Biochemist: The target is a Gag-pol polyprotein, possibly just one domain of it, from the zebra mussel Dreissena polymorpha.

Target sequence: MIREVTTNDQIKLSTRIPTLPSFDGKNFEEWKLEAVCMMRTGLYSDYAVSQAIRNSLKGDTRRILLTIKPSESAEEFIAKMTEKFGEMKSGERIV

Starting antibody Fv: VH: QVQLLQSGAELVRPGASVTLSCKASGYTFTKSHIHWVKQTPVRGLDWIGAFVPRLDDSASNQKVKGRAILTADKSSSTAYMELRSLTSEDSAVYYCTRLGNYLSLDVWGTGTTVTVSS VL: DVLMTQTPLSLPVSLGGQASISCRSSQSLLTKLGDTYLEWYLQKPGQSPKLLIYKVSNRYSGVPDRFSGSGSGTDFTLKISRVETEDLGVYYCFQGLYGLETFGGGTKLEIK

The two are predicted to dock like this:
Amino acid sequence: MIREVTTNDQIKLSTRIPTLPSFDGKNFEEWKLEAVCMMRTGLYSDYAVSQAIRNSLKGDTRRILLTIKPSESAEEFIAKMTEKFGEMKSGERIV
Amino acid sequence: QVQLLQSGAELVRPGASVTLSCKASGYTFTKSHIHWVKQTPVRGLDWIGAFVPRLDDSASNQKVKGRAILTADKSSSTAYMELRSLTSEDSAVYYCTRLGNYLSLDVWGTGTTVTVSS
Amino acid sequence: DVLMTQTPLSLPVSLGGQASISCRSSQSLLTKLGDTYLEWYLQKPGQSPKLLIYKVSNRYSGVPDRFSGSGSGTDFTLKISRVETEDLGVYYCFQGLYGLETFGGGTKLEIK
Repeated sequence: MIREVTTNDQIKLSTRIPTLPSFDGKNFEEWKLEAVCMMRTGLYSDYAVSQAIRNSLKGDTRRILLTIKPSESAEEFIAKMTEKFGEMKSGERIV
Repeated sequence: QVQLLQSGAELVRPGASVTLSCKASGYTFTKSHIHWVKQTPVRGLDWIGAFVPRLDDSASNQKVKGRAILTADKSSSTAYMELRSLTSEDSAVYYCTRLGNYLSLDVWGTGTTVTVSS
Repeated sequence: DVLMTQTPLSLPVSLGGQASISCRSSQSLLTKLGDTYLEWYLQKPGQSPKLLIYKVSNRYSGVPDRFSGSGSGTDFTLKISRVETEDLGVYYCFQGLYGLETFGGGTKLEIK
């Protein structure tokens, strides 16, 4: 399916819900990179990105959904995921 | 080594269309995005749009008003930009570049010069 | 739209000297993830642009440590110590705020 990009004053957002790689608790940094890349396209609404994130969570990782408020943006969602699943090996994140 | 090899120079008439190619090698094509950038002496570098191979989806700058059609052939690791309804303002060097590690344009193509003359 | 304003437009410098290039954005580039996607590129004469700095201050692989980036929010700086002839060309800042990607107008670094 080919996305239409309009000639109007701004990029017309896709009505599709995009996909992200499945996240089962492993390779969080790789998953986060894909999520941020998707947001960086500007092609998808905040709602669509949030749905893509929800749909990508598998198994026990879905428990994070209990902490996500309806008012939180996709970016805030990823921030909470980073807090819970982020890798602790840099000097900025004291082990 | 990662490379982006672009098609050769194009001389075209106003109102015509042109298709530029960008062949990627040295990395997994679907793990990165391809961005297109226009360069003129007056305006410098201008972002045109991006193609996302994993999603088979694209976005482009409103300045091109839907005249840029971004596609790819995954089997040949080649991205394409078709520019339609060309005018003299479209005369430029066009680069493809990879949005890769750390979300940066870390590899740039060789550039394709497009000249639109009446 | 995010406007990126670079100064100066032309920067003459002595070999071995120091150069400083400013980039200012029309809005904050800080994301809620704490990252700022502000990058610097060098285009040498007759060549394609090349990445120097990503996320404000991180040098890309193979970039000498005489290049440094700094700044936050709307104000960013690229500094080059001990300028060499291979550093000559046009420097561009770039911001990757979601869906609003914009280059600065460029700064030509040249020898006095």

Where is the site? Let's number each chain sequentially, marking binder residues HC (heavy) or LC (light) and leaving target residues unprefixed.

Structural biologist: It spans the helix carrying Glu34, Cys37, Arg40 and Thr41, another around Glu75, and loops containing Arg16, Thr19 and Tyr44. Every structure and binding effect we discuss is predicted by computation, not measured.

Biochemist: What does HC Gly100→Tyr do in CDR-H3?

Structural biologist: It ranks far higher than the start and becomes the best design so far. Glycine has no steady contact, and tyrosine only grazes Leu33 and Cys37. That hardly explains the gain, though replacing glycine may steady the loop.

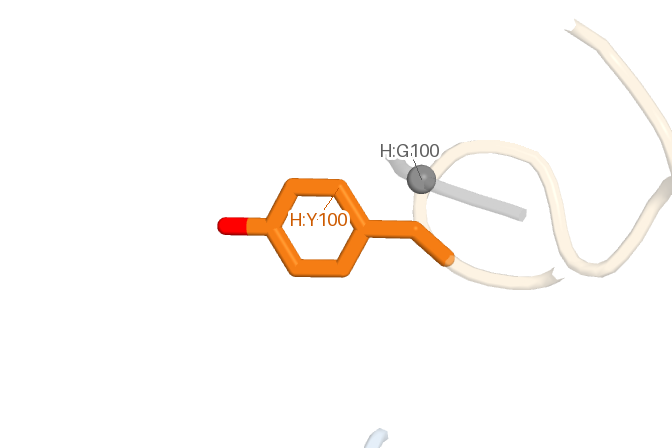
HC Gly100→Tyr, with no target residue near enough to draw; close-ups show old side chains gray, new ones orange and target residues blue. The close-ups each come from a single predicted structure, whose polar contacts are dashed; a bond that most other predictions lack is treated as absent in the text.

Biochemist: On that background, what about HC Leu103→Ala with LC Asp35→Ser, Tyr37→Phe and Tyr98→Arg?

Structural biologist: This ranks higher, and all four carry forward. HC Ala103 gives up Leu33 and Cys37 but keeps Val36 and the backbone hydrogen bond to Arg40. LC Phe37 adds Val36 to its Arg40 contact, while LC 35 stays clear of the target. LC Arg98 trades tyrosine's packing and hydrogen bond for a salt bridge to Glu75. No substitution can be credited alone.

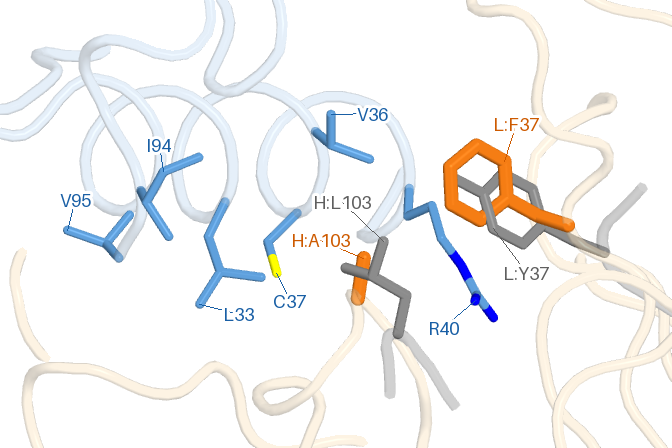
HC Leu103→Ala and LC Tyr37→Phe beside Leu33, Val36, Cys37 and Arg40.

Biochemist: And HC Tyr100→Ser?

Structural biologist: It ranks lower than the best design so far. The ring now rests against Leu33, whereas serine merely brushes Cys37, and HC His33 and His35 lose hydrogen bonds to Glu34 and Thr41, respectively. Bulk here may help position neighboring residues.

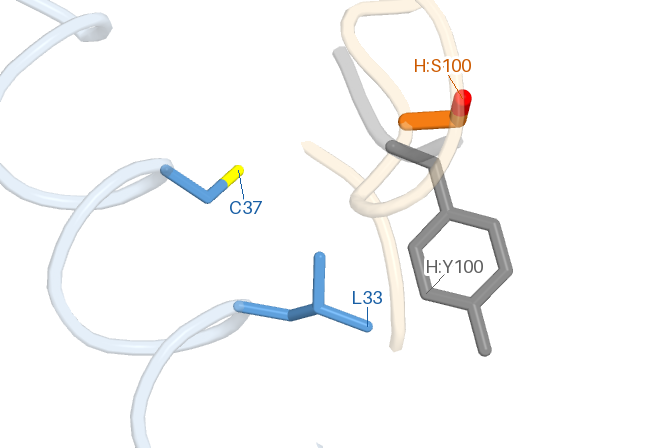
HC Tyr100→Ser near Leu33 and Cys37.

Biochemist: How do LC Leu33→Asp and Leu97→Ala fare?

Structural biologist: Lower. LC 33 keeps Ala79 but loses Glu75 and Ile78, and alanine at LC 97 largely abandons Met39 and Arg40. LC Lys32 also loses its salt bridge to Glu76. Lost packing and a carboxylate near acidic residues could both contribute.

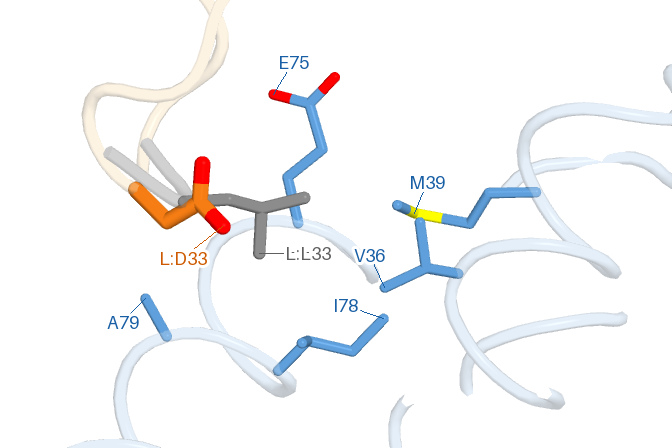
LC Leu33→Asp with Glu75, Ile78 and Ala79.

Biochemist: Take HC Leu55→Trp, Asp57→Leu and Ala59→Phe, plus LC Gly99→Tyr.

Structural biologist: The design ranks far lower, and its placement is too uncertain to read new contacts. Previously, HC Leu55 meets Pro18 and Met38, HC Asp57 hydrogen-bonds to Ser14 and Tyr44, HC Ala59 touches Leu43, and LC Gly99 skims Ile11. Three added rings may crowd the interface.

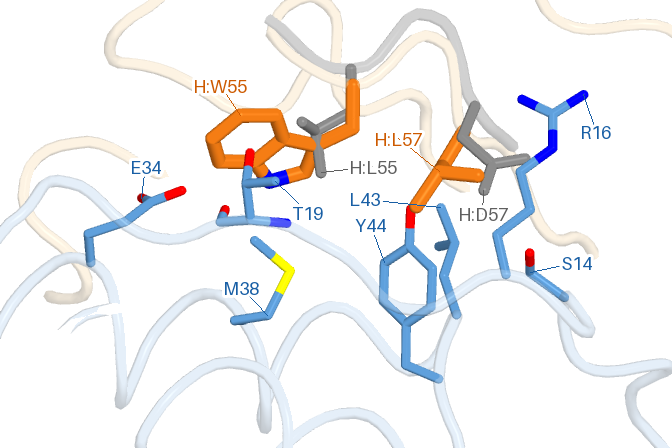
HC Leu55→Trp and Asp57→Leu, overlaid on the earlier pose, near Ser14, Arg16, Met38 and Tyr44.

Biochemist: What about reverting with LC Phe37→Tyr?

Structural biologist: The ranking is about level, so phenylalanine stays. Either ring lies against Val36 and Arg40, and the hydroxyl seems to matter little.

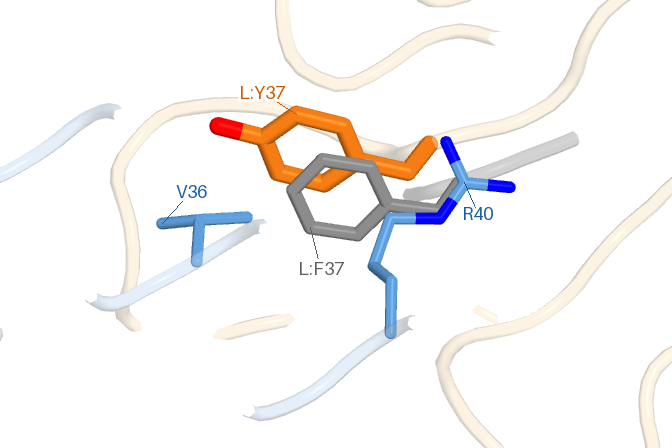
LC Phe37→Tyr beside Val36 and Arg40.

Biochemist: And HC Ala50→Asp and Leu99→Ile, with LC Arg98→Lys and Glu101→Asp?

Structural biologist: Together they rank far lower. HC Ile99 keeps Cys37 but loses Arg40 and Thr41, LC Lys98 forms no salt bridge to Glu75, and LC 101 remains marginal. HC Asp50 presses against Thr41, which loses its hydrogen bonds to HC His33 and His35. Even similar side chains differ in reach and branching, which may matter here.

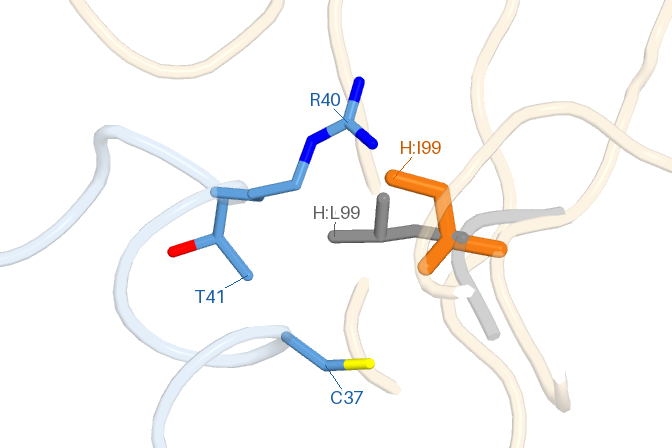
HC Leu99→Ile with Cys37, Arg40 and Thr41.

Biochemist: What comes of HC His33→Ile and Leu55→His?

Structural biologist: A lower rank. HC Ile33 still touches Cys37 and Thr41 but cannot reproduce histidine's hydrogen bonds to Glu34 and Thr41. HC His55 gains a hydrogen bond to the Thr19 backbone, while HC Arg54 loses one to that residue. The polar losses probably outweigh the gain.

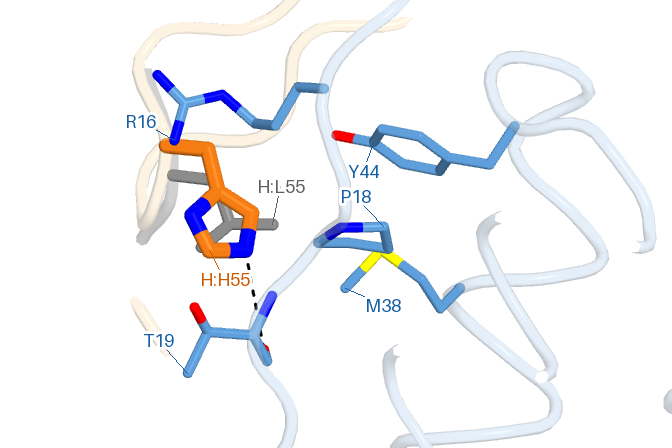
HC Leu55→His among Arg16, Pro18, Thr19 and Met38.

Biochemist: How about HC Ala103→Gln?

Structural biologist: It ranks about the same, and alanine is kept. Glutamine adds contact with Leu33 and Cys37, but both residues touch Val36 and bond to Arg40 through the backbone, which may matter more than length.

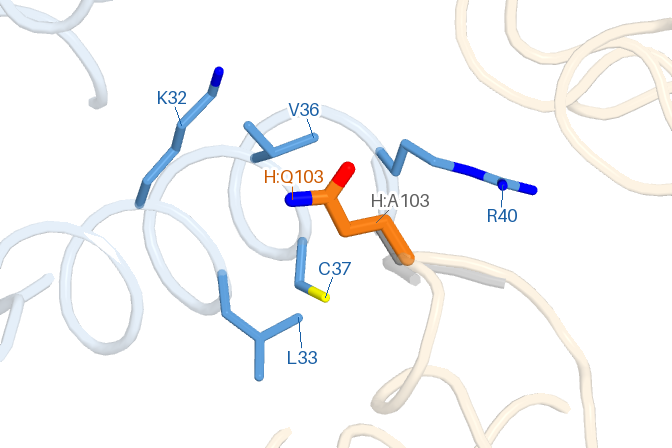
HC Ala103→Gln beside Leu33, Val36, Cys37 and Arg40.

Biochemist: And HC Arg54→Ile with LC Leu100→Ile?

Structural biologist: That pair ranks far lower. HC 54 loses its salt bridge to Glu34 and hydrogen bonds to Thr19, and the HC histidines' bonds to Thr41 go too. LC 100 still touches Gln10 and Ile11, so losing arginine is the likelier cause.

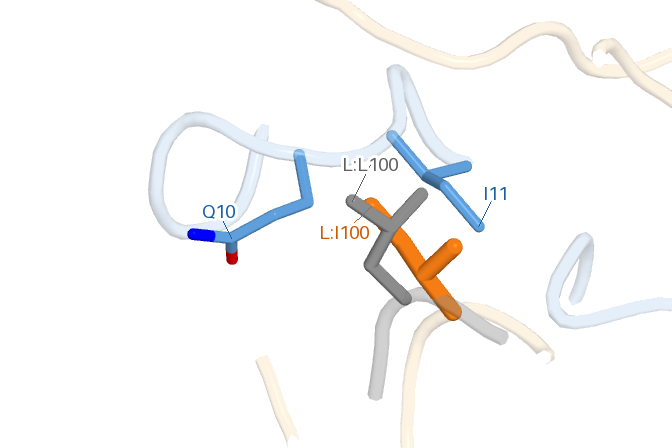
LC Leu100→Ile next to Gln10 and Ile11.

Biochemist: Consider HC Leu99→Phe, Tyr100→Phe and Ser104→Tyr, with LC Leu100→Ile.

Structural biologist: This ranks far lower. HC Phe99 keeps leucine's partners and HC 104 still only grazes Arg40, but HC Phe100 leaves Leu33 and LC Ile100 leaves Gln10. HC Ala103 also loses Val36. Extra bulk may distort CDR-H3, though the contacts identify no single cause.

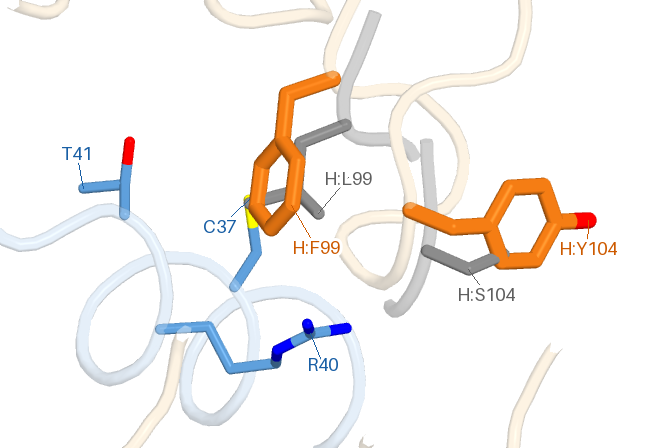
HC Leu99→Phe and Ser104→Tyr near Cys37, Arg40 and Thr41.

Biochemist: What about HC Leu55→Phe and Leu99→Pro, with LC Lys32→Glu and Leu33→Ile?

Structural biologist: They rank far lower. HC Phe55 trades Met38 for Arg16 and Thr19, and LC Ile33 trades Ala79 for Met39. More suggestively, HC Pro99 loses Arg40 and Thr41, while LC Glu32 replaces a salt bridge to Glu76 with a like charge.

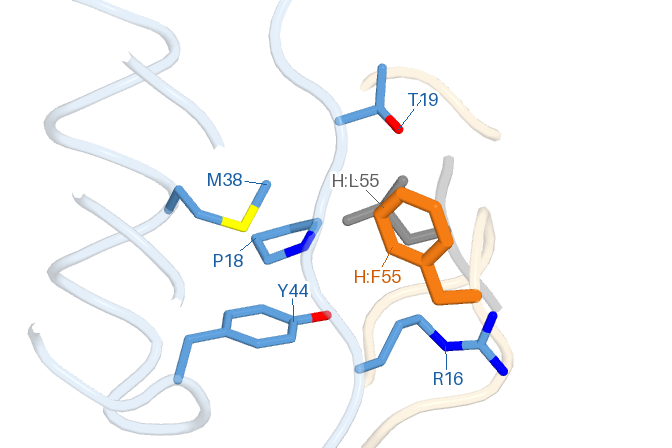
HC Leu55→Phe near Arg16, Pro18, Thr19 and Met38.

Biochemist: And HC Ala59→Gly and Ser104→Arg, with LC Leu97→Phe and Arg98→Tyr?

Structural biologist: The combination ranks lower. HC Gly59 loosens contact with Leu43, and HC 104 stays peripheral. LC Phe97 gains contact with Glu75, but LC Tyr98 offers that residue a hydrogen bond in place of a salt bridge. Glu34 also loses its links to HC His33 and Arg54, perhaps the greater cost.

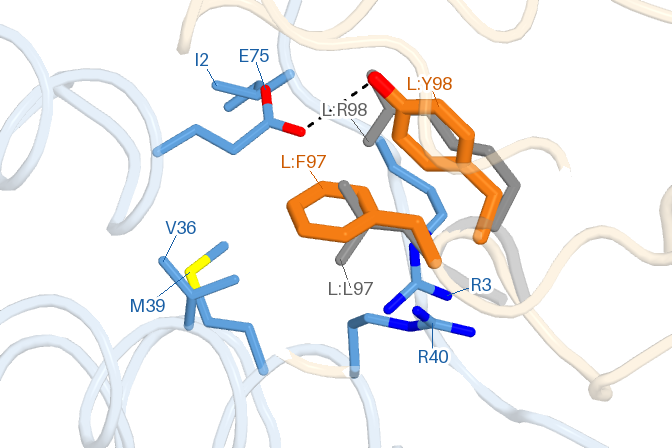
LC Leu97→Phe and Arg98→Tyr with Arg3, Met39, Arg40 and Glu75.

Biochemist: How do HC Arg54→Phe and Tyr100→Arg do alongside LC Leu33→Glu and Glu101→Asp?

Structural biologist: They rank far lower, and the pose moves. HC Phe54 cannot maintain the polar links to Thr19 and Glu34, HC Arg100 only skims Leu33, and LC 101 remains marginal. LC Glu33 gains a salt bridge to the target's Lys32, apparently too little compensation.

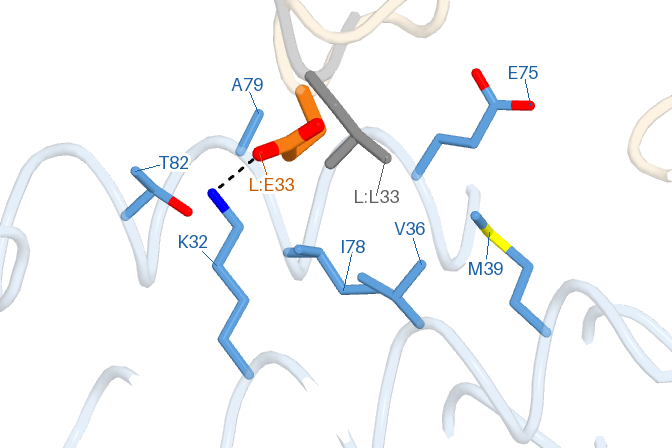
LC Leu33→Glu near the target's Lys32, Glu75, Ile78 and Ala79.

Biochemist: Take HC Ala59→Asp and Tyr102→Phe, with LC Arg98→Ile and Leu100→Phe.

Structural biologist: Their design ranks lower. LC Ile98 loses Glu75, and LC Phe100 loses Gln10 and Ile11. HC 102 remains at the fringe of Leu33, while HC Asp59 sets a charge against hydrophobic Leu43, probably a poor match.

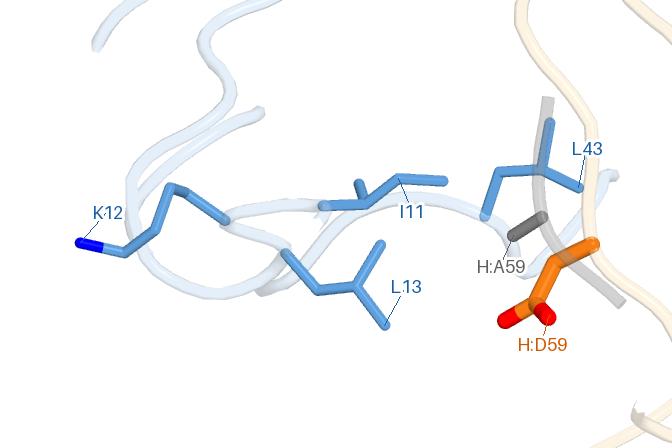
HC Ala59→Asp with Ile11, Lys12 and Leu43.

Biochemist: What do LC Leu97→Tyr and Glu101→Gln do?

Structural biologist: They rank higher, giving a new best design so far. LC Tyr97 keeps leucine's contacts with Met39 and Arg40 and adds a hydrogen bond to Glu75. LC Gln101 turns a glancing contact into hydrogen bonds with the backbone of Arg40 and Thr41. Its amide can donate to carbonyls, as a carboxylate cannot. Either substitution, or both, may be responsible.

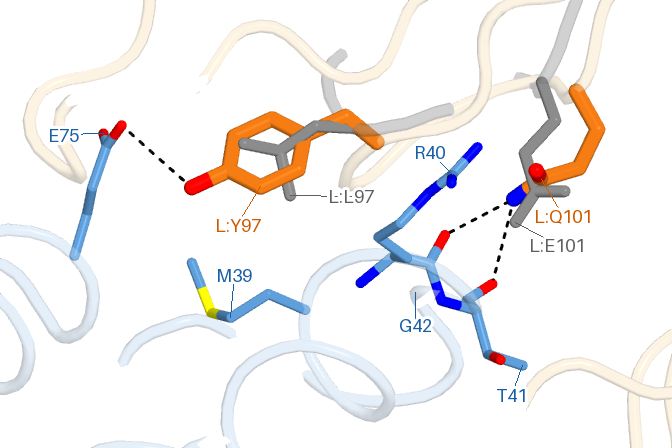
LC Leu97→Tyr and Glu101→Gln with Met39, Arg40, Thr41 and Glu75.

Biochemist: From there, what about HC Leu55→Thr and Asp57→Leu?

Structural biologist: The result ranks far lower. HC Thr55 keeps the backbone bond to Arg16 and adds a hydrogen bond to Tyr44. But HC Leu57 offers only packing where aspartate forms a salt bridge to Arg16 and hydrogen bonds to Ser14 and Tyr44. HC Arg54 also lets go of Thr19. This patch seems to need polar partners.

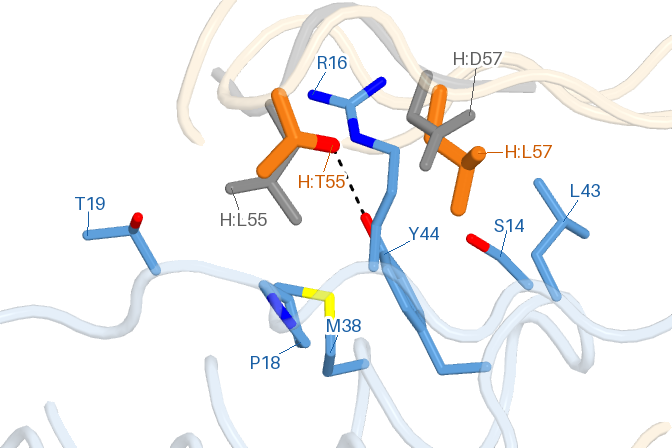
HC Leu55→Thr and Asp57→Leu among Ser14, Arg16, Thr19 and Tyr44.

Biochemist: Which design is best overall?

Structural biologist: The one carrying HC Gly100→Tyr and Leu103→Ala, and LC Asp35→Ser, Tyr37→Phe, Leu97→Tyr, Tyr98→Arg and Glu101→Gln. It ranks far higher than the start, with a confidently predicted interface.

Its sequence: VH: QVQLLQSGAELVRPGASVTLSCKASGYTFTKSHIHWVKQTPVRGLDWIGAFVPRLDDSASNQKVKGRAILTADKSSSTAYMELRSLTSEDSAVYYCTRLYNYASLDVWGTGTTVTVSS VL: DVLMTQTPLSLPVSLGGQASISCRSSQSLLTKLGSTFLEWYLQKPGQSPKLLIYKVSNRYSGVPDRFSGSGSGTDFTLKISRVETEDLGVYYCFQGYRGLQTFGGGTKLEIK

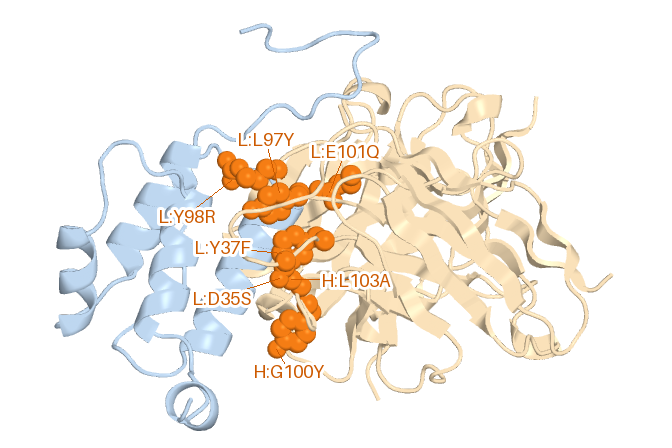
The final complex, with the target pale blue, the binder pale orange and side chains differing from the start as orange spheres.

Biochemist: So what does this target want from a binder?

Structural biologist: The predictions favor complementary charges: HC Arg54 for Glu34, HC Asp57 for Arg16, LC Glu39 for Arg40 and LC Lys32 for Glu76. They favor hydrogen-bonding side chains at HC His33 and His35 around Thr41, LC Tyr97 by Glu75 and LC Gln101 by the target's backbone. Packing comes from leucines at HC 99 and LC 33, tyrosine at HC 100, and either phenylalanine or tyrosine at LC 37. HC 103 accepts alanine or glutamine.

They disfavor shrinking HC 100 to serine. With less certainty, since these substitutions come in groups, they also disfavor hydrophobic replacements at HC 33, 54 and 57, acids at LC 32 and 33, and several bulky additions at once.